User: The target is a CP12 domain-containing protein from Synechococcales.

Target sequence: MATIGDQLQTYRTALAEAQAKGDQAIARKIEQQIKDLEDFQQRHPDEAVAPSPLEVFCDLNPSDINCLVYDD

Starting minibinder: HHFKLEGKVVDGFLIKRAYEGRFNKETKRWFVDIEVEALFSDIEIYSATVMLVLKKKGTYDAKFMILDKNGNTIWLEATFKKSELEN

In silico complex, binder last:
Amino acid sequence: MATIGDQLQTYRTALAEAQAKGDQAIARKIEQQIKDLEDFQQRHPDEAVAPSPLEVFCDLNPSDINCLVYDD
Amino acid sequence: HHFKLEGKVVDGFLIKRAYEGRFNKETKRWFVDIEVEALFSDIEIYSATVMLVLKKKGTYDAKFMILDKNGNTIWLEATFKKSELEN
């Protein structure tokens, strides 16, 4: 399992590649993923394992329709 | 924990690989990184994750976040019987 630090390094490598290709839309997406993951780490300092992108999204957006699940 | 997601098709996306599930005890939700392929388009996928919530009636509600290489987000939903994912 990847740590948050490992995932951040993976993102930074992918960012450099996107910038080198001039893929600015992907580069800005990766920059946002780095920021969101760093913010997640600050909110959850006892979490060593990298969260999935959807987990990060729902942590930031808990009321988003795509993060809501109704009780049965 | 490994959910048996590989080989399933949801809204024209094939789940090619599923990684170890991560349970969030605070929200009671599972998150699984997956690799998907669009079956009916040439969309290139950047990343994909599914959120799974076990319901009292014995099903998982699933919400998919699929990110393509153009920066678009594709949202999918599905329901699976518990036995489909855990056997």

All structures and binding effects here are computational predictions, not experimental measurements.

With the starting binder as the reference, what does K56M do?

Expert: K56M is predicted to be neutral, so the reference stays. In a binder loop, K56 rests against target D72 and hydrogen-bonds to it through the backbone, whereas methionine only grazes target D71. Binder K55 and K57 also let go of D72, suggesting that these contacts are dispensable here.

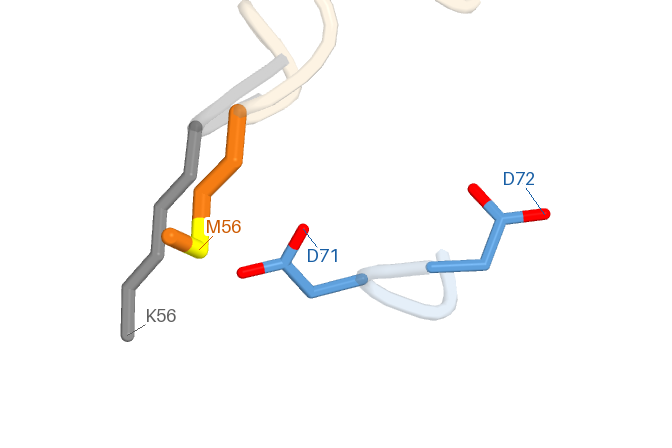
K56M, with the old side chain in gray, the new one in orange, and target D71 and D72 in blue. Each close-up shows one of several predicted models, with close polar atoms joined by dashes; a bond that most other predictions lack is treated as absent in the text.

User: What about F31K/V53T?

Expert: This mutant scores far below the reference. Binder F31, on strand 4, lies against target L54 and E55, while V53, on strand 5, meets target V69. Both substitutions make hydrophobic contacts more polar, a plausible cost, but the mutant cannot be placed reliably on the target, so its contacts are unknown.

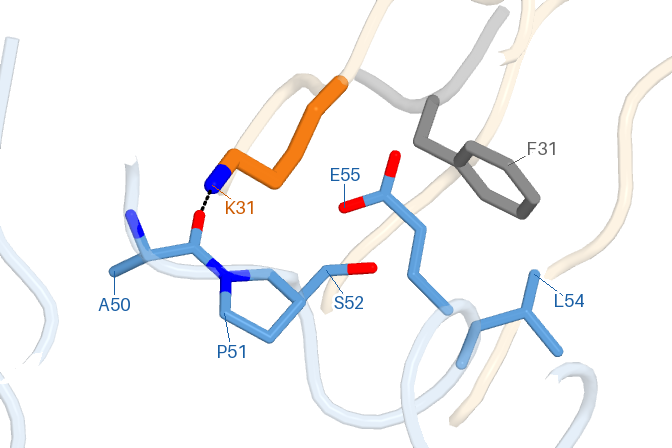
F31K with target A50, P51, S52, L54 and E55.

User: How does Y46Q/D68N fare?

Expert: It is predicted to be strongly deleterious. Binder Y46, on strand 5, packs against and hydrogen-bonds to target Q33, which glutamine hardly reaches. On strand 6, D68N loses only a glancing contact with target I26. The missing ring seems the likelier cause, though the pair does not isolate it.

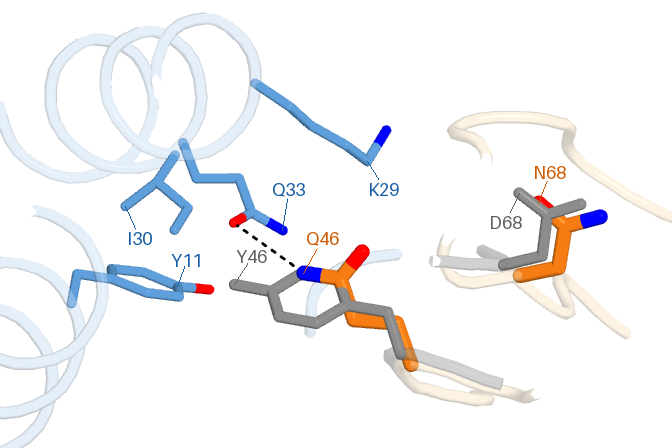
Y46Q/D68N with target Y11, K29, I30 and Q33.

User: And R29Q/M51Q?

Expert: R29Q/M51Q scores below the reference. Binder Q29, on strand 4, sits more closely against target V69 than arginine does. On strand 5, however, methionine's packing against target L54 and C67 gives way to faint contacts. A polar amide may suit that greasy patch poorly.

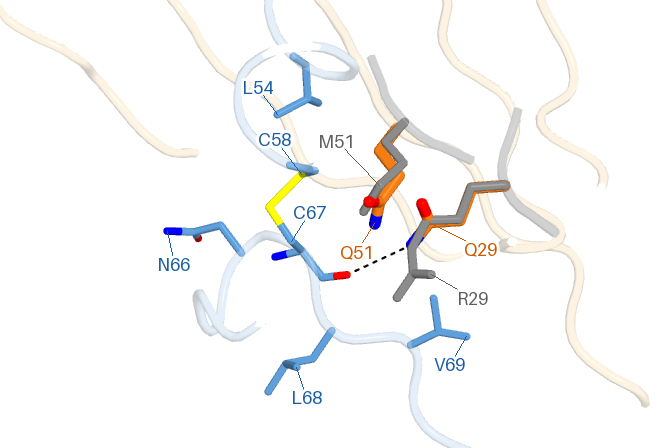
R29Q/M51Q with target L54, C58, C67, L68 and V69.

User: What happens with F31Y/D61V?

Expert: The pair is predicted to be beneficial and becomes the reference. Binder Y31 keeps an aromatic ring against target L54 and E55, while V61, on strand 6, loses aspartate's contact with target V69. Binder K63 and K69 pick up target N66 and I26, respectively, and binder K56 and K57 release target D72. These mixed shifts do not show which substitution helps.

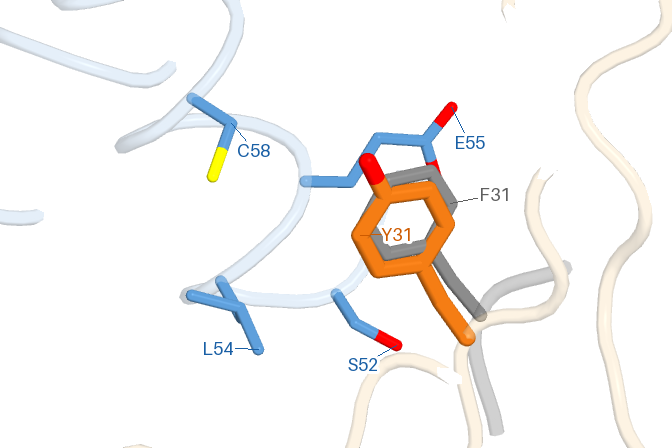
F31Y with target S52, L54, E55 and C58.

User: What does R29L/K55G do?

Expert: It scores far below the new reference. Binder position 29 only skims the target with either side chain. K55, on strand 5, lies along target V69 and D71, and glycine loses both contacts. That loss, perhaps with a loosening of the strand by glycine, could explain the drop.

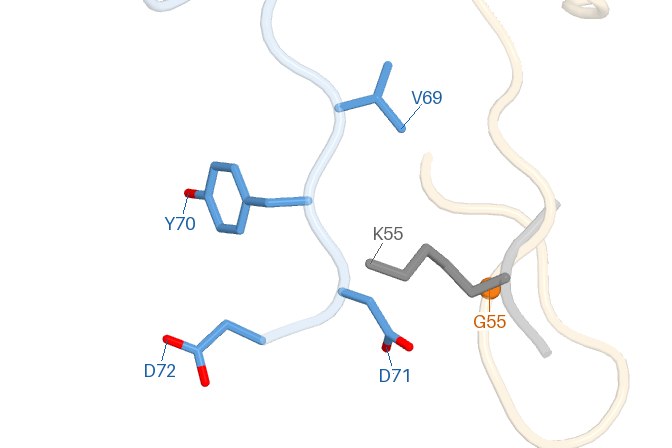
K55G with target V69, Y70, D71 and D72.

User: How about K63I/W75L?

Expert: The prediction is strongly deleterious. Binder K63, on strand 6, hydrogen-bonds to the target backbone at I65 and L68; isoleucine's side chain cannot, and meets target V69 instead. On strand 7, W75 covers target L54, F57 and N66, but the smaller leucine retains only N66. Either loss could matter.

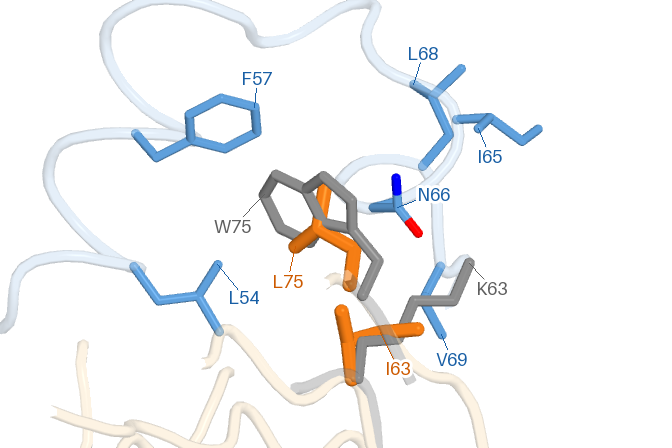
K63I/W75L with target L54, F57, I65, N66, L68 and V69.

User: And T73P?

Expert: T73P scores below the reference. Binder T73 only brushes target K29, and proline makes no lasting contact. Binder K69 also leaves target I26. Since proline lacks a backbone NH for strand pairing, the cost may come from distorting strand 7, where it sits.

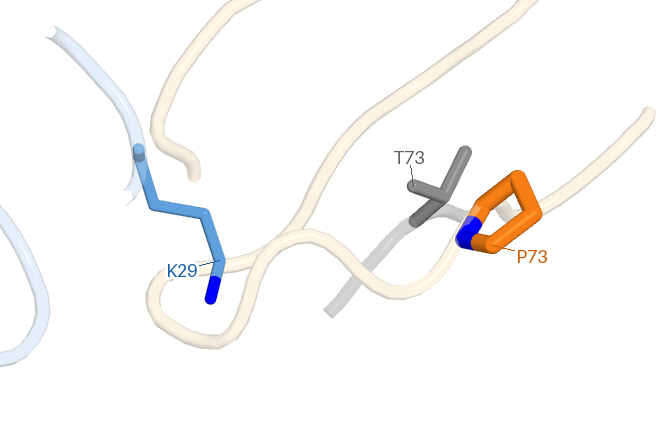
T73P with target K29.

User: What is the effect of Y31I/V53S?

Expert: It is predicted to be deleterious. Binder I31 retains the contact with target E55 but loses tyrosine's reach to target L54. S53 still meets target V69, though with a smaller, polar side chain. Reduced hydrophobic coverage at either position is a reasonable explanation.

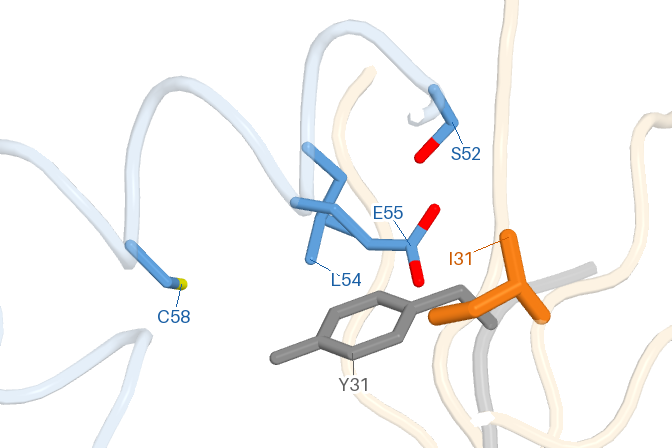
Y31I with target S52, L54, E55 and C58.

User: What about R22E/G71A?

Expert: This mutant scores about level with the reference and is not kept. On binder strand 3, R22E gives up salt bridges to target E47 and E55, leaving faint contacts with target M1 and V49. A71, on strand 7, gains packing against target A25, while binder Y46 loses its hold on target Q33. Either the lost contacts contribute little or new packing offsets them.

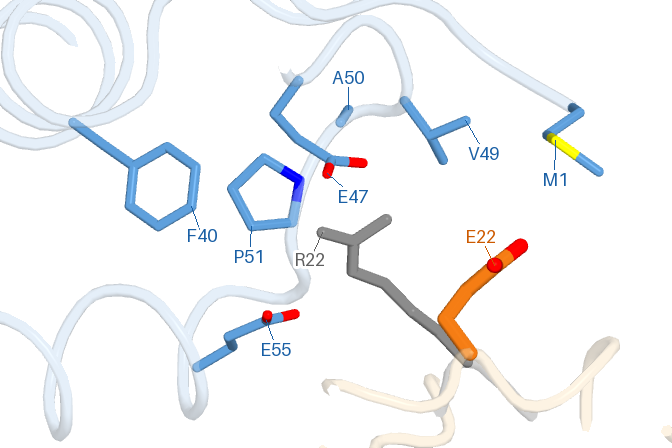
R22E with target M1, E47, V49, P51 and E55.

User: How does Y31R/L54E in the binder compare?

Expert: It scores far below the reference. R31 forms a salt bridge with target E55, but binder R22 loses its own, and the ring's packing against target L54 disappears. The binder's position 54, on strand 5, has no stable target contact before or after. Uncovering target L54 would fit the Y31I/V53S result, although the new glutamate might also disturb the binder's fold.

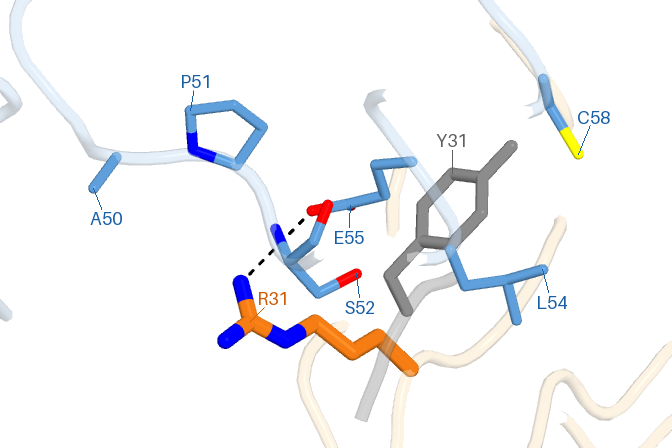
Y31R with target S52, L54, E55 and C58.

User: And D33E?

Expert: D33E is predicted to be neutral, leaving the reference unchanged. On binder strand 4, the longer acid trades a hydrogen bond with target S52 for packing against the same residue, apparently an even exchange.

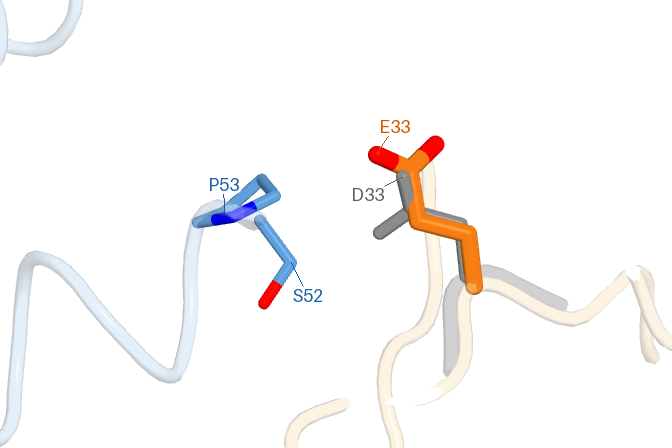
D33E with target S52 and P53.

User: What does Y46A do?

Expert: On its own, Y46A is predicted to be strongly deleterious. Tyrosine lies against I26 and Q33 on a target helix and hydrogen-bonds to Q33. Alanine reaches neither, and binder K69 also loses I26. Because R22E/G71A sheds the Q33 contacts at no net cost, the ring's bulk probably matters more than that hydrogen bond.

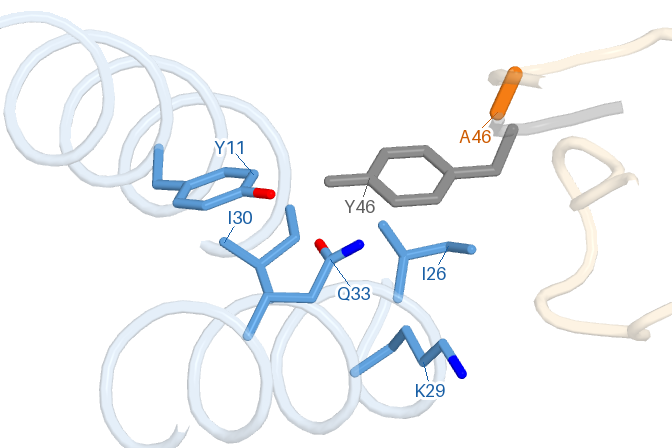
Y46A with target Y11, I26, K29, I30 and Q33.

User: How about K55R/L67F?

Expert: K55R/L67F scores above the reference and replaces it. Where lysine meets target V69 and D71, binder R55 lies along target D71 and D72 and forms a salt bridge with D72. On strand 6, F67 packs against target K29, which leucine only grazes. Both charge pairing with the acidic tail and the broader ring may contribute.

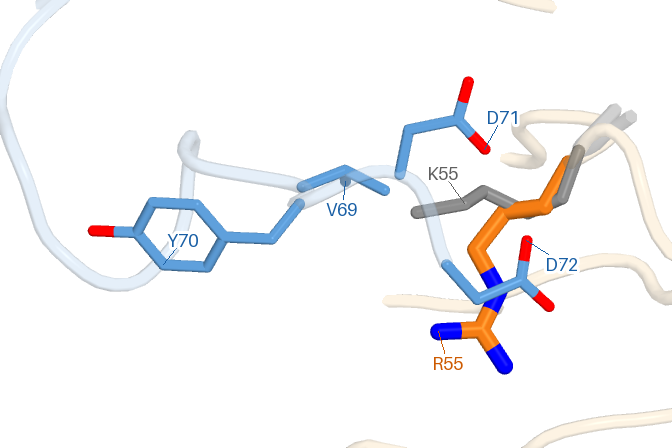
K55R with target V69, Y70, D71 and D72.

User: What happens with R55D/T59I?

Expert: The pair is predicted to be deleterious. Binder D55 loses the salt bridge to target D72 and puts a negative charge near target D71. T59I, on strand 6, removes only a light touch on D72, so the charge reversal is the more likely cause.

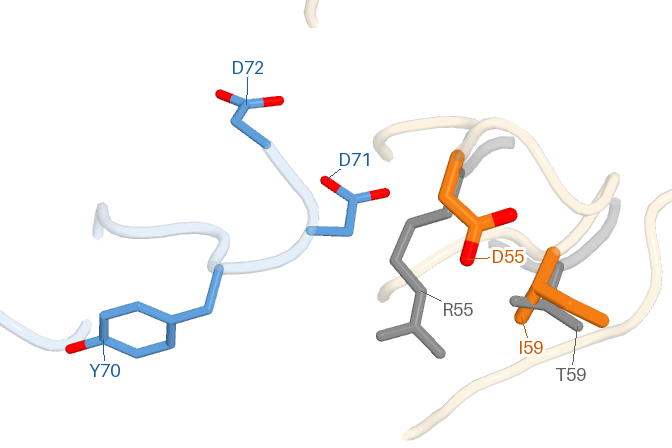
R55D/T59I with target Y70, D71 and D72.

User: And N24F/R55K?

Expert: This mutant scores far below the reference. On binder strand 3, N24 hydrogen-bonds to target E55, whereas phenylalanine merely rests against it. Binder K55 still contacts target D71 and D72 and bonds to the backbone of target Y70, but the salt bridge is gone. Earlier references carry lysine here, which casts suspicion on N24F without isolating it.

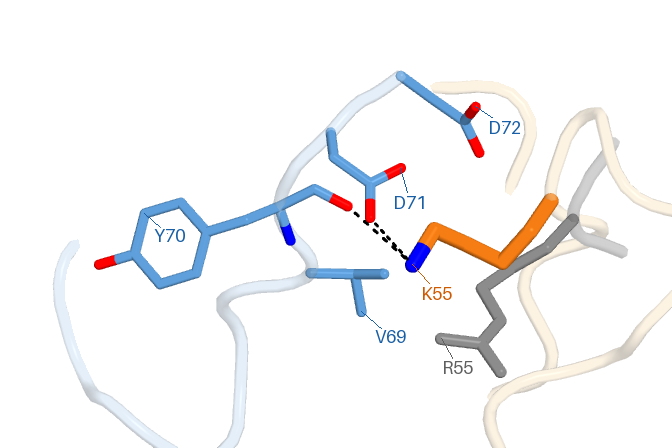
R55K with target V69, Y70, D71 and D72.

User: What is the effect of T49D?

Expert: T49D is predicted to be beneficial and is carried forward. On binder strand 5, threonine simply packs against target L54. Aspartate contacts target S52, P53 and L54, hydrogen-bonding to S52 and to the L54 backbone. These residues lie at the start of a helix, where exposed backbone NH groups welcome a carboxylate, so D49 probably acts as a cap.

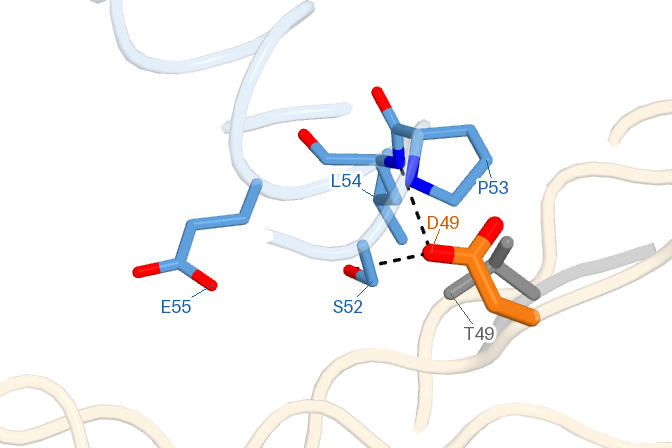
T49D with target S52, P53, L54 and E55.

User: How does N24W/R55W fare?

Expert: It scores far below the reference. Binder W24 exchanges the hydrogen bond to target E55 for packing against target F40, H44 and E47. W55 lies against target Y70 and D71, with no salt bridge to D72. The added aromatic surface apparently does not make up for the lost polar pairing.

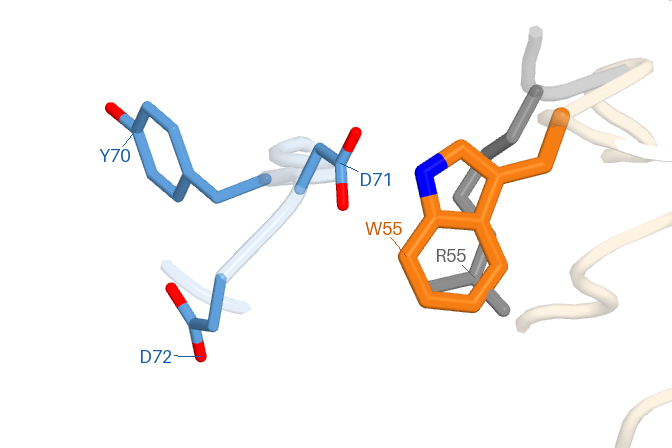
R55W with target Y70, D71 and D72.

User: Which design is best overall?

Expert: The binder carrying F31Y/T49D/K55R/D61V/L67F, which scores far above the start and has a confidently predicted interface.

Its sequence is: HHFKLEGKVVDGFLIKRAYEGRFNKETKRWYVDIEVEALFSDIEIYSADVMLVLRKKGTYVAKFMIFDKNGNTIWLEATFKKSELEN

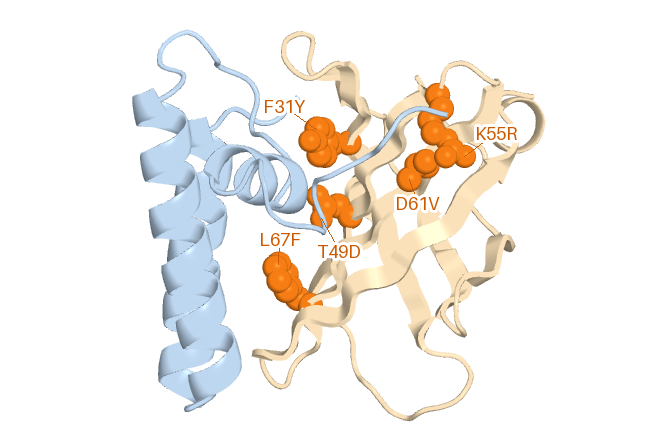
The final complex, with the target in pale blue, the binder in pale orange and side chains that differ from the start as orange spheres.

User: What does this target want from a binder?

Expert: The predictions favor a sheet that covers the hydrophobic patch around target L54, F57, C67 and V69. The binder does this with aromatic rings at 31 and 75 and nonpolar side chains at 51, 53 and 65, although 65 is never varied. The clearest evidence, from single substitutions, favors tyrosine at binder 46 against the helix bearing target I26 and Q33, and aspartate at binder 49 beside target S52 and the L54 backbone.

Paired substitutions suggest, less directly, a positive side chain at binder 55, preferably arginine, for target D71 and D72. They also point to hydrogen-bond donors at binder 24, for target E55, and at binder 63, for the target backbone. Phenylalanine at binder 67 may help against target K29. Binder 22, 33 and 56 tolerate the substitutions tried, so a modelled salt bridge or hydrogen bond is not necessarily essential.

In the binder, the predictions disfavor removing the ring at 46 or putting proline at 73. With the caution due to paired substitutions, they also disfavor losing the rings at 31 or 75, polar replacements at 51 or 53, isoleucine at 63, bulky aromatics at 24, and glycine, aspartate or tryptophan at 55.